The target is a STAS/SEC14 domain-containing protein from Oceanospirillaceae.

Target sequence: MAYSVVKDGEGIISVTYKDKVDLAERYSAVSDACKHIDDIAAVRLLIDVREVVVNMTLNEQKTFGNFLANKYELSEAKVAVLHKSDNNPNQAIDTYAYMQGYHLVEFTDPGEARLWLKGAIA

Starting nanobody, numbered sequentially: QVQLQESGGGVVGPGGSLRLACAFSGRTSDIRFVAWFRQTPGEERDFVAAINWSLGTTSYGDFVEGRFTITRDNAKNTVNLQMNFLKPEDTADYYCAAFAAVSSHRVKTYWGQGTQVTVSS

Co-folded model of the target and the binder:
């Protein structure tokens, strides 16, 4: 199973990627995450990439980063990317999203990521 | 509001080394990422390397193959790209970019002017 999507009791939509994940599975995960959106202005998304093995070329990672930046449903989202302390497998995707003006904030601590998503820290 | 100045480009033979630097000035407190890109005429800019400013985590484009190392010096507001074992295919204009937060979901990209790297055979 390449990913799971859940919305928790605090309203955070969590996408967890595990093992090999290709571009089609990344698109599918975003589609599933968007099904949980009640209010575009209040989207809080936690993307957990700690256990992912990237199965995407650099061009595919560019394509996905651009896709995220232009996805209307995510246009006002707070997005936290949670990665291991020594490796961010999402970094190329995030960089290309940044080039389109879209902010994803990277964390190594799940508690800090959740506090930021809830607005408890800046 | 962020000014970037690249330096360190030049001409080198195959197998040689160069060290590029990107110096920041202006309003630097919101910088989240710094990256290097490279470009040949008529092509899009290719991702070379990135470093998360606060966490220090790094990533590299596939073509780097362990030959380049991105580092930061927070005290000097600089990011360096050490390039070893250079090949003619590495010939390009190299640009640094700073990605600064303007809100929780928006960034602004600031680009340097570029520095030319030429690897002559």
């Amino acid at each position: 199973m390449a990913y799971s999507v859940v919305k928790d009791g605090e309203g955070i939509i969590s996408v967890t990627y595990k093992d090999k994940v290709d571009l089609a599975e990344r698109y599918s995960a975003v589609s599933d995450a968007c099904k949980h959106i009640d209010d575009i202005a209040a989207v809080r998304l936690l993307i957990d990439v700690r256990e992912v093995v990237v199965n995407m070329t650099l061009n595919e990672q560019k394509t996905f980063g651009n896709f995220l930046a232009n996805k209307y449903e995510l246009s006002e989202a707070k997005v936290a990317v949670l990665h291991k302390s020594d490796n961010n497998p999402n970094q190329a995707i995030d960089t290309y999203a940044y080039m389109q003006g879209y902010h994803l904030v990277e964390f190594t601590d799940p508690g800090e990521a959740r506090l930021w998503l809830k607005g408890a820290i800046a | 509001q962020v000014q970037l100045q690249e330096s360190g480009g030049g001409v080198v033979g195959p197998g040689g080394s160069l060290r590029l630097a990107c110096a920041f000035s202006g309003r630097t407190s919101d910088i989240r990422f710094v990256a290097w890109f490279r470009q040949t005429p008529g092509e899009e800019r290719d991702f070379v390397a990135a470093i998360n400013w606060s966490l220090g985590t790094t990533s590299y484009g596939d073509f780097v193959e362990g030959r380049f190392t991105i580092t930061r010096d927070n005290a000097k507001n600089t990011v360096n790209l050490q390039m070893n074992f250079l090949k003619p295919e590495d010939t390009a204009d190299y640009y640094c970019a700073a990605f600064a937060a303007v809100s929780s979901h928006r960034v602004k990209t600031y680009w340097g002017q570029g520095t030319q790297v030429t690897v002559s055979s």

All structures and binding effects described here are computational predictions, not measurements.

If the starting nanobody, the initial incumbent, acquires F99L in CDR3, which way does binding move?

Result: Sharply downward, by prediction. The binder's Phe99 rests against Thr95, Tyr98 and Met99 on a target helix, whereas the mutant finds no reliable binding pose. Leucine is also hydrophobic but may lack the reach to cover this patch.

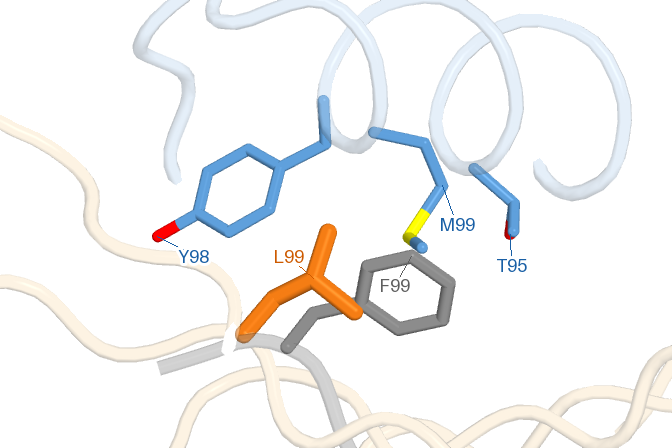
F99L beside target Thr95, Tyr98 and Met99, with the old side chain gray, the new one orange and target residues blue. These views use one predicted model apiece and draw its polar contacts as dashes; a bond that most other predictions lack is treated as absent in the text.

Does V107M in CDR3 improve the fit to the target?

Result: No, predicted binding worsens. Like valine, methionine contacts target Tyr98, Gly101 and His103 and keeps a backbone hydrogen bond with Gly101. However, despite new framework contacts, the binder's Ser104 leaves target Lys78, and its Ala50 and His105 each lose a hydrogen bond. The longer side chain may displace its neighbors.

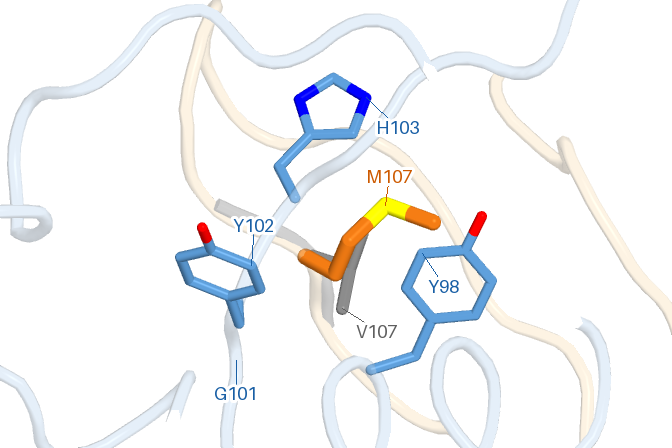
V107M with target Tyr98, Gly101, Tyr102 and His103.

Imagine a mutant differing from the incumbent only by F99N. How does its affinity compare?

Result: Predicted affinity is far lower, and no dependable pose emerges. Small, polar asparagine is probably a poor substitute for the ring that covers target Thr95, Tyr98 and Met99.

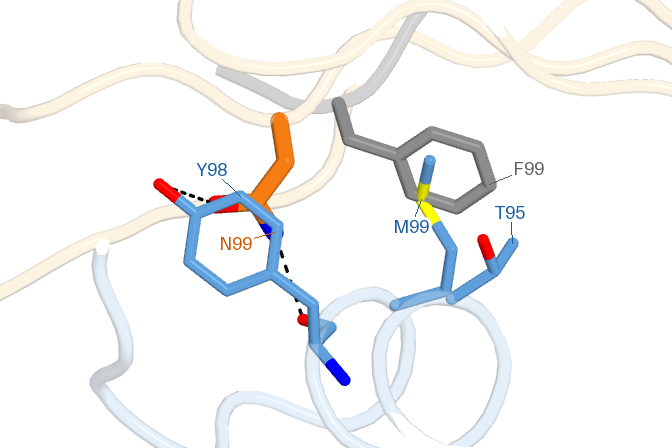
F99N with target Thr95, Tyr98 and Met99.

Suppose the incumbent gains A50G in CDR2. Where does binding go?

Result: Upward, in the prediction, and this mutant becomes the incumbent. Ala50 touches target Gln91 and hydrogen-bonds to it through the backbone. Glycine makes no lasting contact, and the binder's Phe33 also loses touch with target Glu106, so the contacts do not explain the gain.

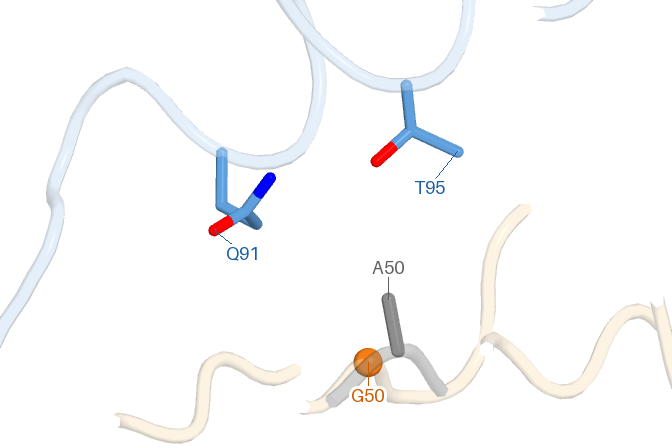
A50G with target Gln91 and Thr95.

Does H105R in CDR3 make the surfaces more complementary?

Result: Yes, predicted binding improves, and the mutation is kept. Arginine preserves histidine's packing against target Glu76 and its backbone pairing with target His103, while adding contact with Ala77 and a hydrogen bond to the Glu76 backbone. Its length and hydrogen-bond donors seem to suit this loop. Elsewhere, the binder's Leu55, Thr57 and Ser104 pick up target Thr108, Asn87 and Trp116, respectively.

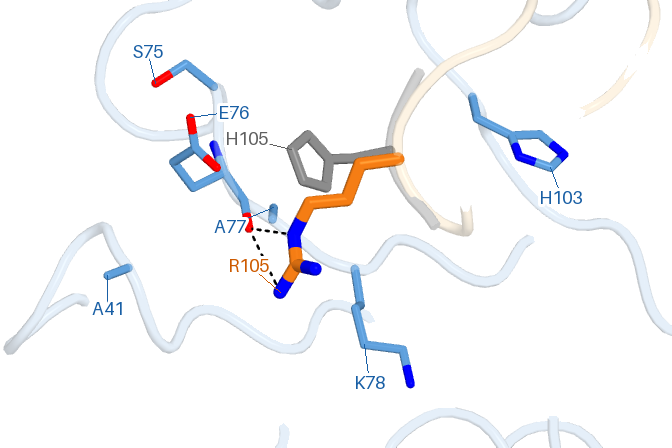
H105R with target Ser75, Glu76, Ala77, Lys78 and His103.

Picture the incumbent with only F99S changed. How does its affinity compare?

Result: Computed affinity is much lower, with no trustworthy pose. Tiny, polar serine presumably leaves bare the target surface that phenylalanine buries at Thr95, Tyr98 and Met99.

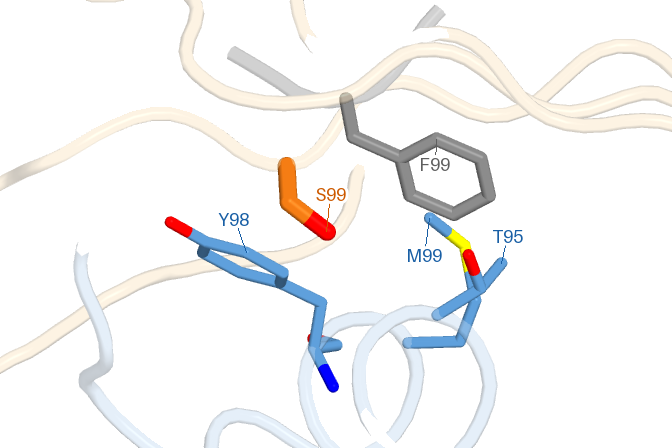
F99S with target Thr95, Tyr98 and Met99.

If the incumbent takes on S103T in CDR3, which way does binding shift?

Result: It is predicted to stay about level, so Ser103 remains. Either residue hydrogen-bonds to target His103 through its own backbone, which may explain why an extra methyl group matters little. The binder's Phe47 loses contact with target Leu58 at no evident cost.

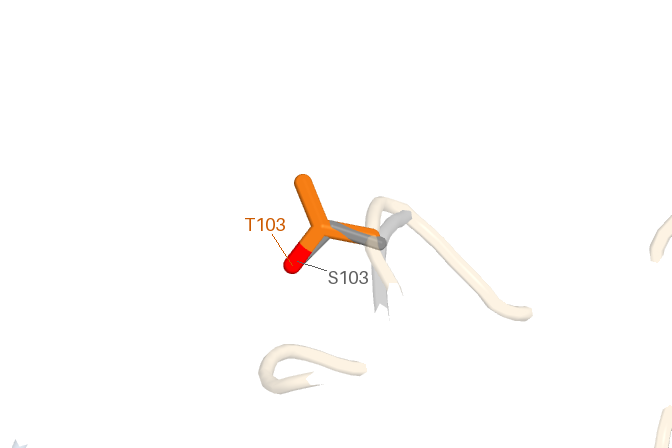
S103T, with no target residue close enough to be drawn.

Does A35Y in CDR1 improve complementarity?

Result: No, predicted binding is far worse. Ala35 only grazes target Thr95. The mutant docks differently, with tyrosine hydrogen-bonding to target Lys78 and lying against Trp116 and Gly119. The original arrangement probably has no room for the ring, and the new contacts do not compensate.

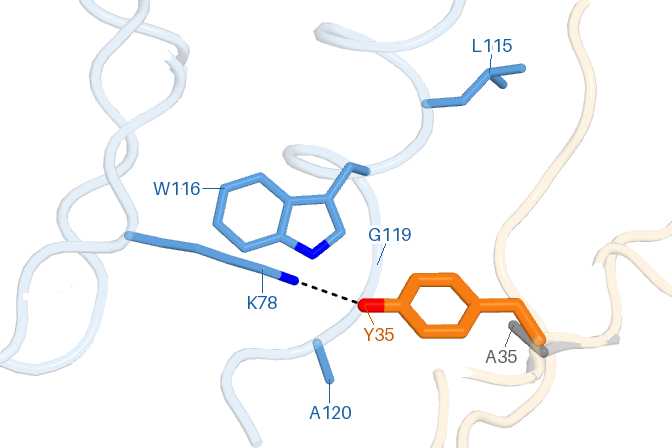
A35Y with target Lys78, Trp116 and Gly119, the old binder overlaid on the new pose.

Consider a mutant carrying just L55K in CDR2. How does its affinity compare with the incumbent's?

Result: Predicted affinity is comparable, and Leu55 stays. Leucine lies against target Glu106 and Thr108, while lysine trades that packing for a hydrogen bond to the Glu106 backbone. The exchange appears even, and no salt bridge forms despite the opposite charges.

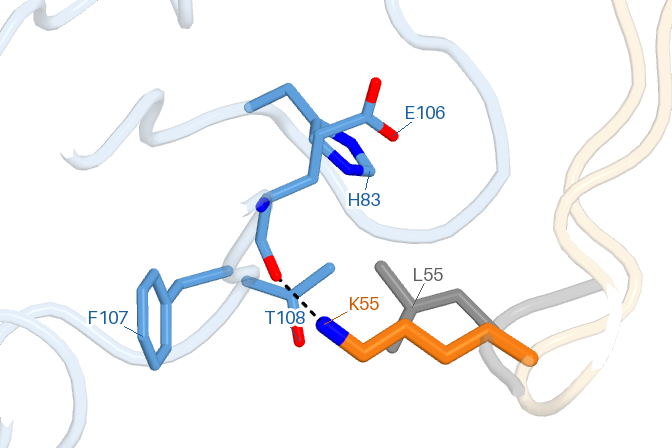
L55K with target His83, Glu106, Phe107 and Thr108.

Should the incumbent acquire F33H in CDR1, where does binding head?

Result: Upward, by prediction, making this the new incumbent. Phenylalanine touches target Gln91 and Tyr98, whereas histidine packs against Tyr98 and Glu106 and hydrogen-bonds to both. A ring with polar nitrogens seems to suit these partners, even though the binder's Leu55 loses target Thr108 and its Ser104 loses a backbone hydrogen bond.

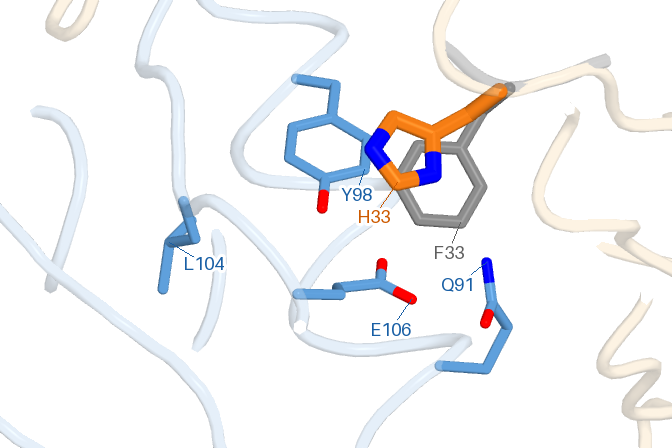
F33H with target Gln91, Tyr98, Leu104 and Glu106.

Do H33L, T57S and F99P together improve the fit?

Result: No, predicted binding falls steeply. Leu33 still touches target Tyr98 but loses Glu106 and both hydrogen bonds. In CDR2, Ser57 only brushes the region where threonine contacts target His83, Asn87 and Asn88 and bonds to the Ser85 backbone. Pro99 keeps target Tyr98 and Met99 but loses Thr95. All three sites give something up, so the blame cannot be assigned to one.

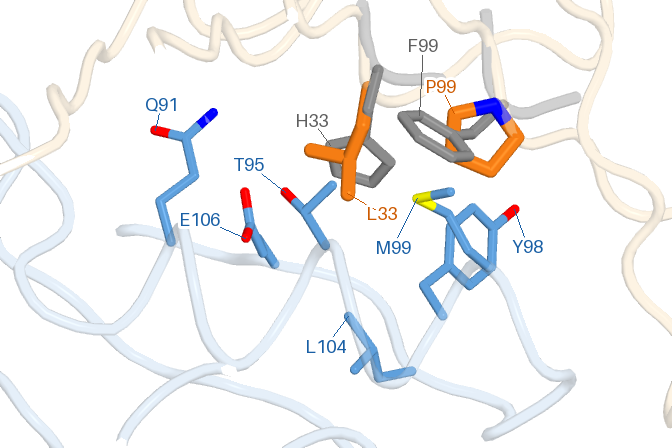
H33L and F99P with target Gln91, Thr95, Tyr98, Met99 and Glu106.

Imagine the incumbent with G50A, S59T and S104N. How does its affinity compare?

Result: Predicted affinity is higher, and all three mutations carry forward. The restored Ala50 lightly touches target Gln91 and Thr95, and Thr59 in CDR2 packs against Gln91 as serine does. In CDR3, Asn104 keeps target Trp116 and also reaches Lys78. The binder's Thr57 exchanges target Asn87 and Asn88 for a backbone hydrogen bond to Gln91, while its His33 loses the bond to Glu106. Asparagine's wider contact may help, but no mutation is isolated here.

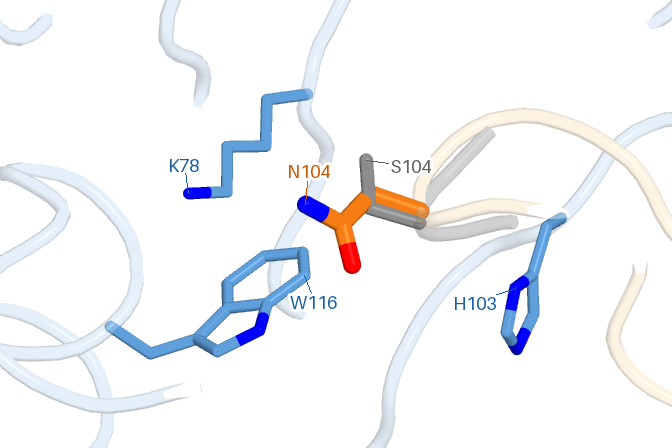
S104N with target Lys78, His103 and Trp116.

If the incumbent acquires A50S, T58I and F99M, which way does binding move?

Result: Hardly at all, by prediction, so the incumbent stands. Ser50 adds hydrogen bonds to target Gln91 and Thr95, while Ile58, like threonine, only skims Gln91. The binder's Met99 holds target Thr95 and Tyr98 but misses the target's Met99. Elsewhere, the binder's Arg32 gains contacts and its His33 loses the bond to Tyr98. Long, hydrophobic methionine may partly replace phenylalanine, though gains elsewhere could mask a cost.

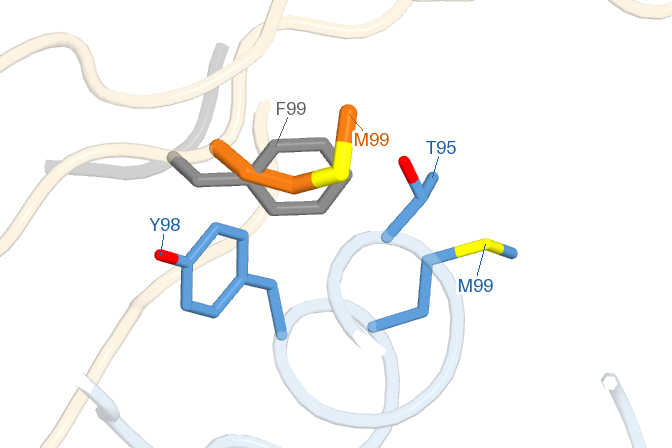
F99M with target Thr95, Tyr98 and Met99.

Does H33L alone improve complementarity?

Result: No, predicted binding is much worse. Leucine lies against target Thr95 and Tyr98 but gives up histidine's hydrogen bond to Tyr98 and contact with Glu106. The binder's Asn52 and Leu55 also lose Glu106, and its Thr57 loses His83. A new salt bridge from its Arg105 to target Glu76 does not rescue the mutant. Histidine's polar ring may help seat the neighboring CDR2.

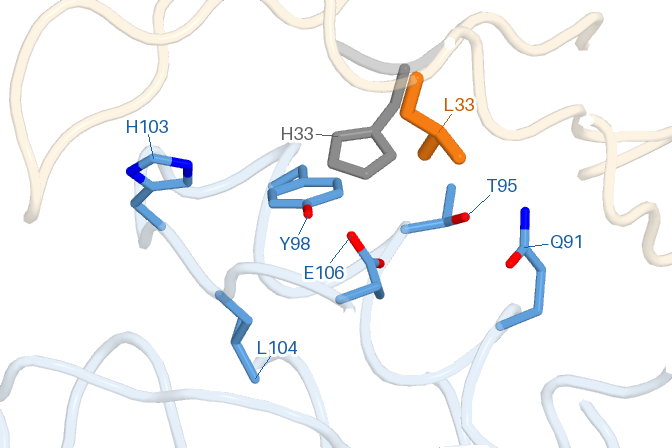
H33L with target Gln91, Thr95, Tyr98 and Glu106.

Take a mutant differing from the incumbent only by T109A in CDR3. How does its affinity compare?

Result: Predicted affinity is roughly unchanged, and Thr109 is retained. In the incumbent, threonine only grazes target Tyr98 and Met99, so alanine's lack of steady contact probably sacrifices little.

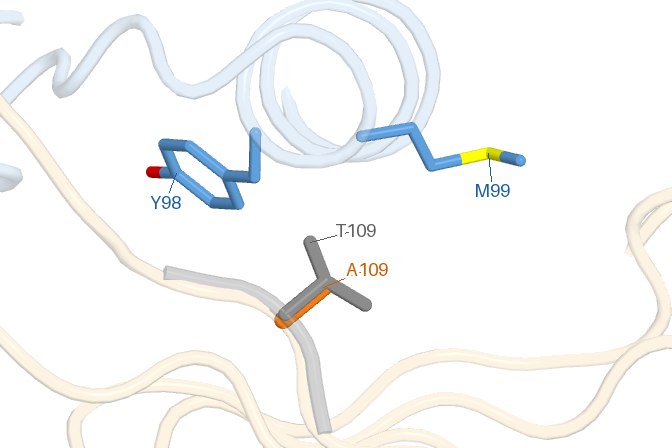
T109A with target Tyr98 and Met99.

The best design overall is the mutant produced by G50A, S59T and S104N. It differs from the start by F33H, S59T, S104N and H105R, with position 50 back at alanine. Its predicted binding is far better than the starting nanobody's, and its interface is modelled with confidence.

Final sequence: QVQLQESGGGVVGPGGSLRLACAFSGRTSDIRHVAWFRQTPGEERDFVAAINWSLGTTTYGDFVEGRFTITRDNAKNTVNLQMNFLKPEDTADYYCAAFAAVSNRRVKTYWGQGTQVTVSS

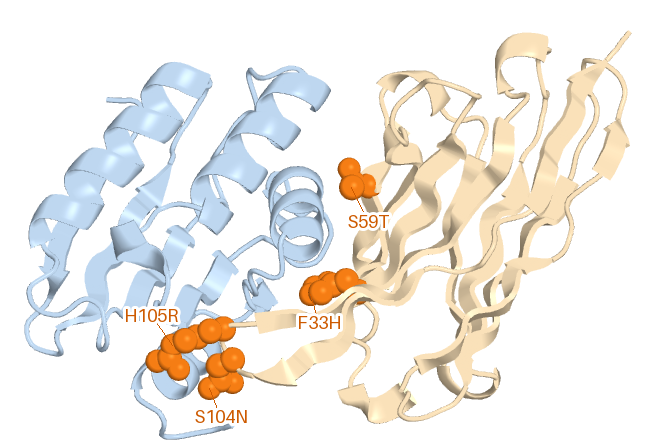
The final complex, with the target pale blue, the binder pale orange and side chains that differ from the start as orange spheres.

For this target, the predictions favor hydrophobic cover over the helix bearing Thr95, Tyr96, Tyr98 and Met99. The binder supplies it through Phe99 and the framework residues Phe37, Phe47 and Trp111, although those three are untested, as is the salt bridge from its Glu44 to target Lys62.

Around that core, they favor a polar ring at binder position 33, histidine, facing target Tyr98 and Glu106. At 105 they prefer arginine, reaching target Glu76 and Ala77, and at 107 compact valine, with these two residues pairing their backbones with target His103 and Gly101, respectively. Thr59 and Asn104 are supported only as part of a combination. Small residues suit position 50, and positions 55, 103 and 109 tolerate the substitutions tried.

The predictions argue against leucine, asparagine or serine at binder position 99, where methionine is tolerated only in a combined mutant. They also disfavor leucine at 33, methionine at 107 and a bulky tyrosine at 35.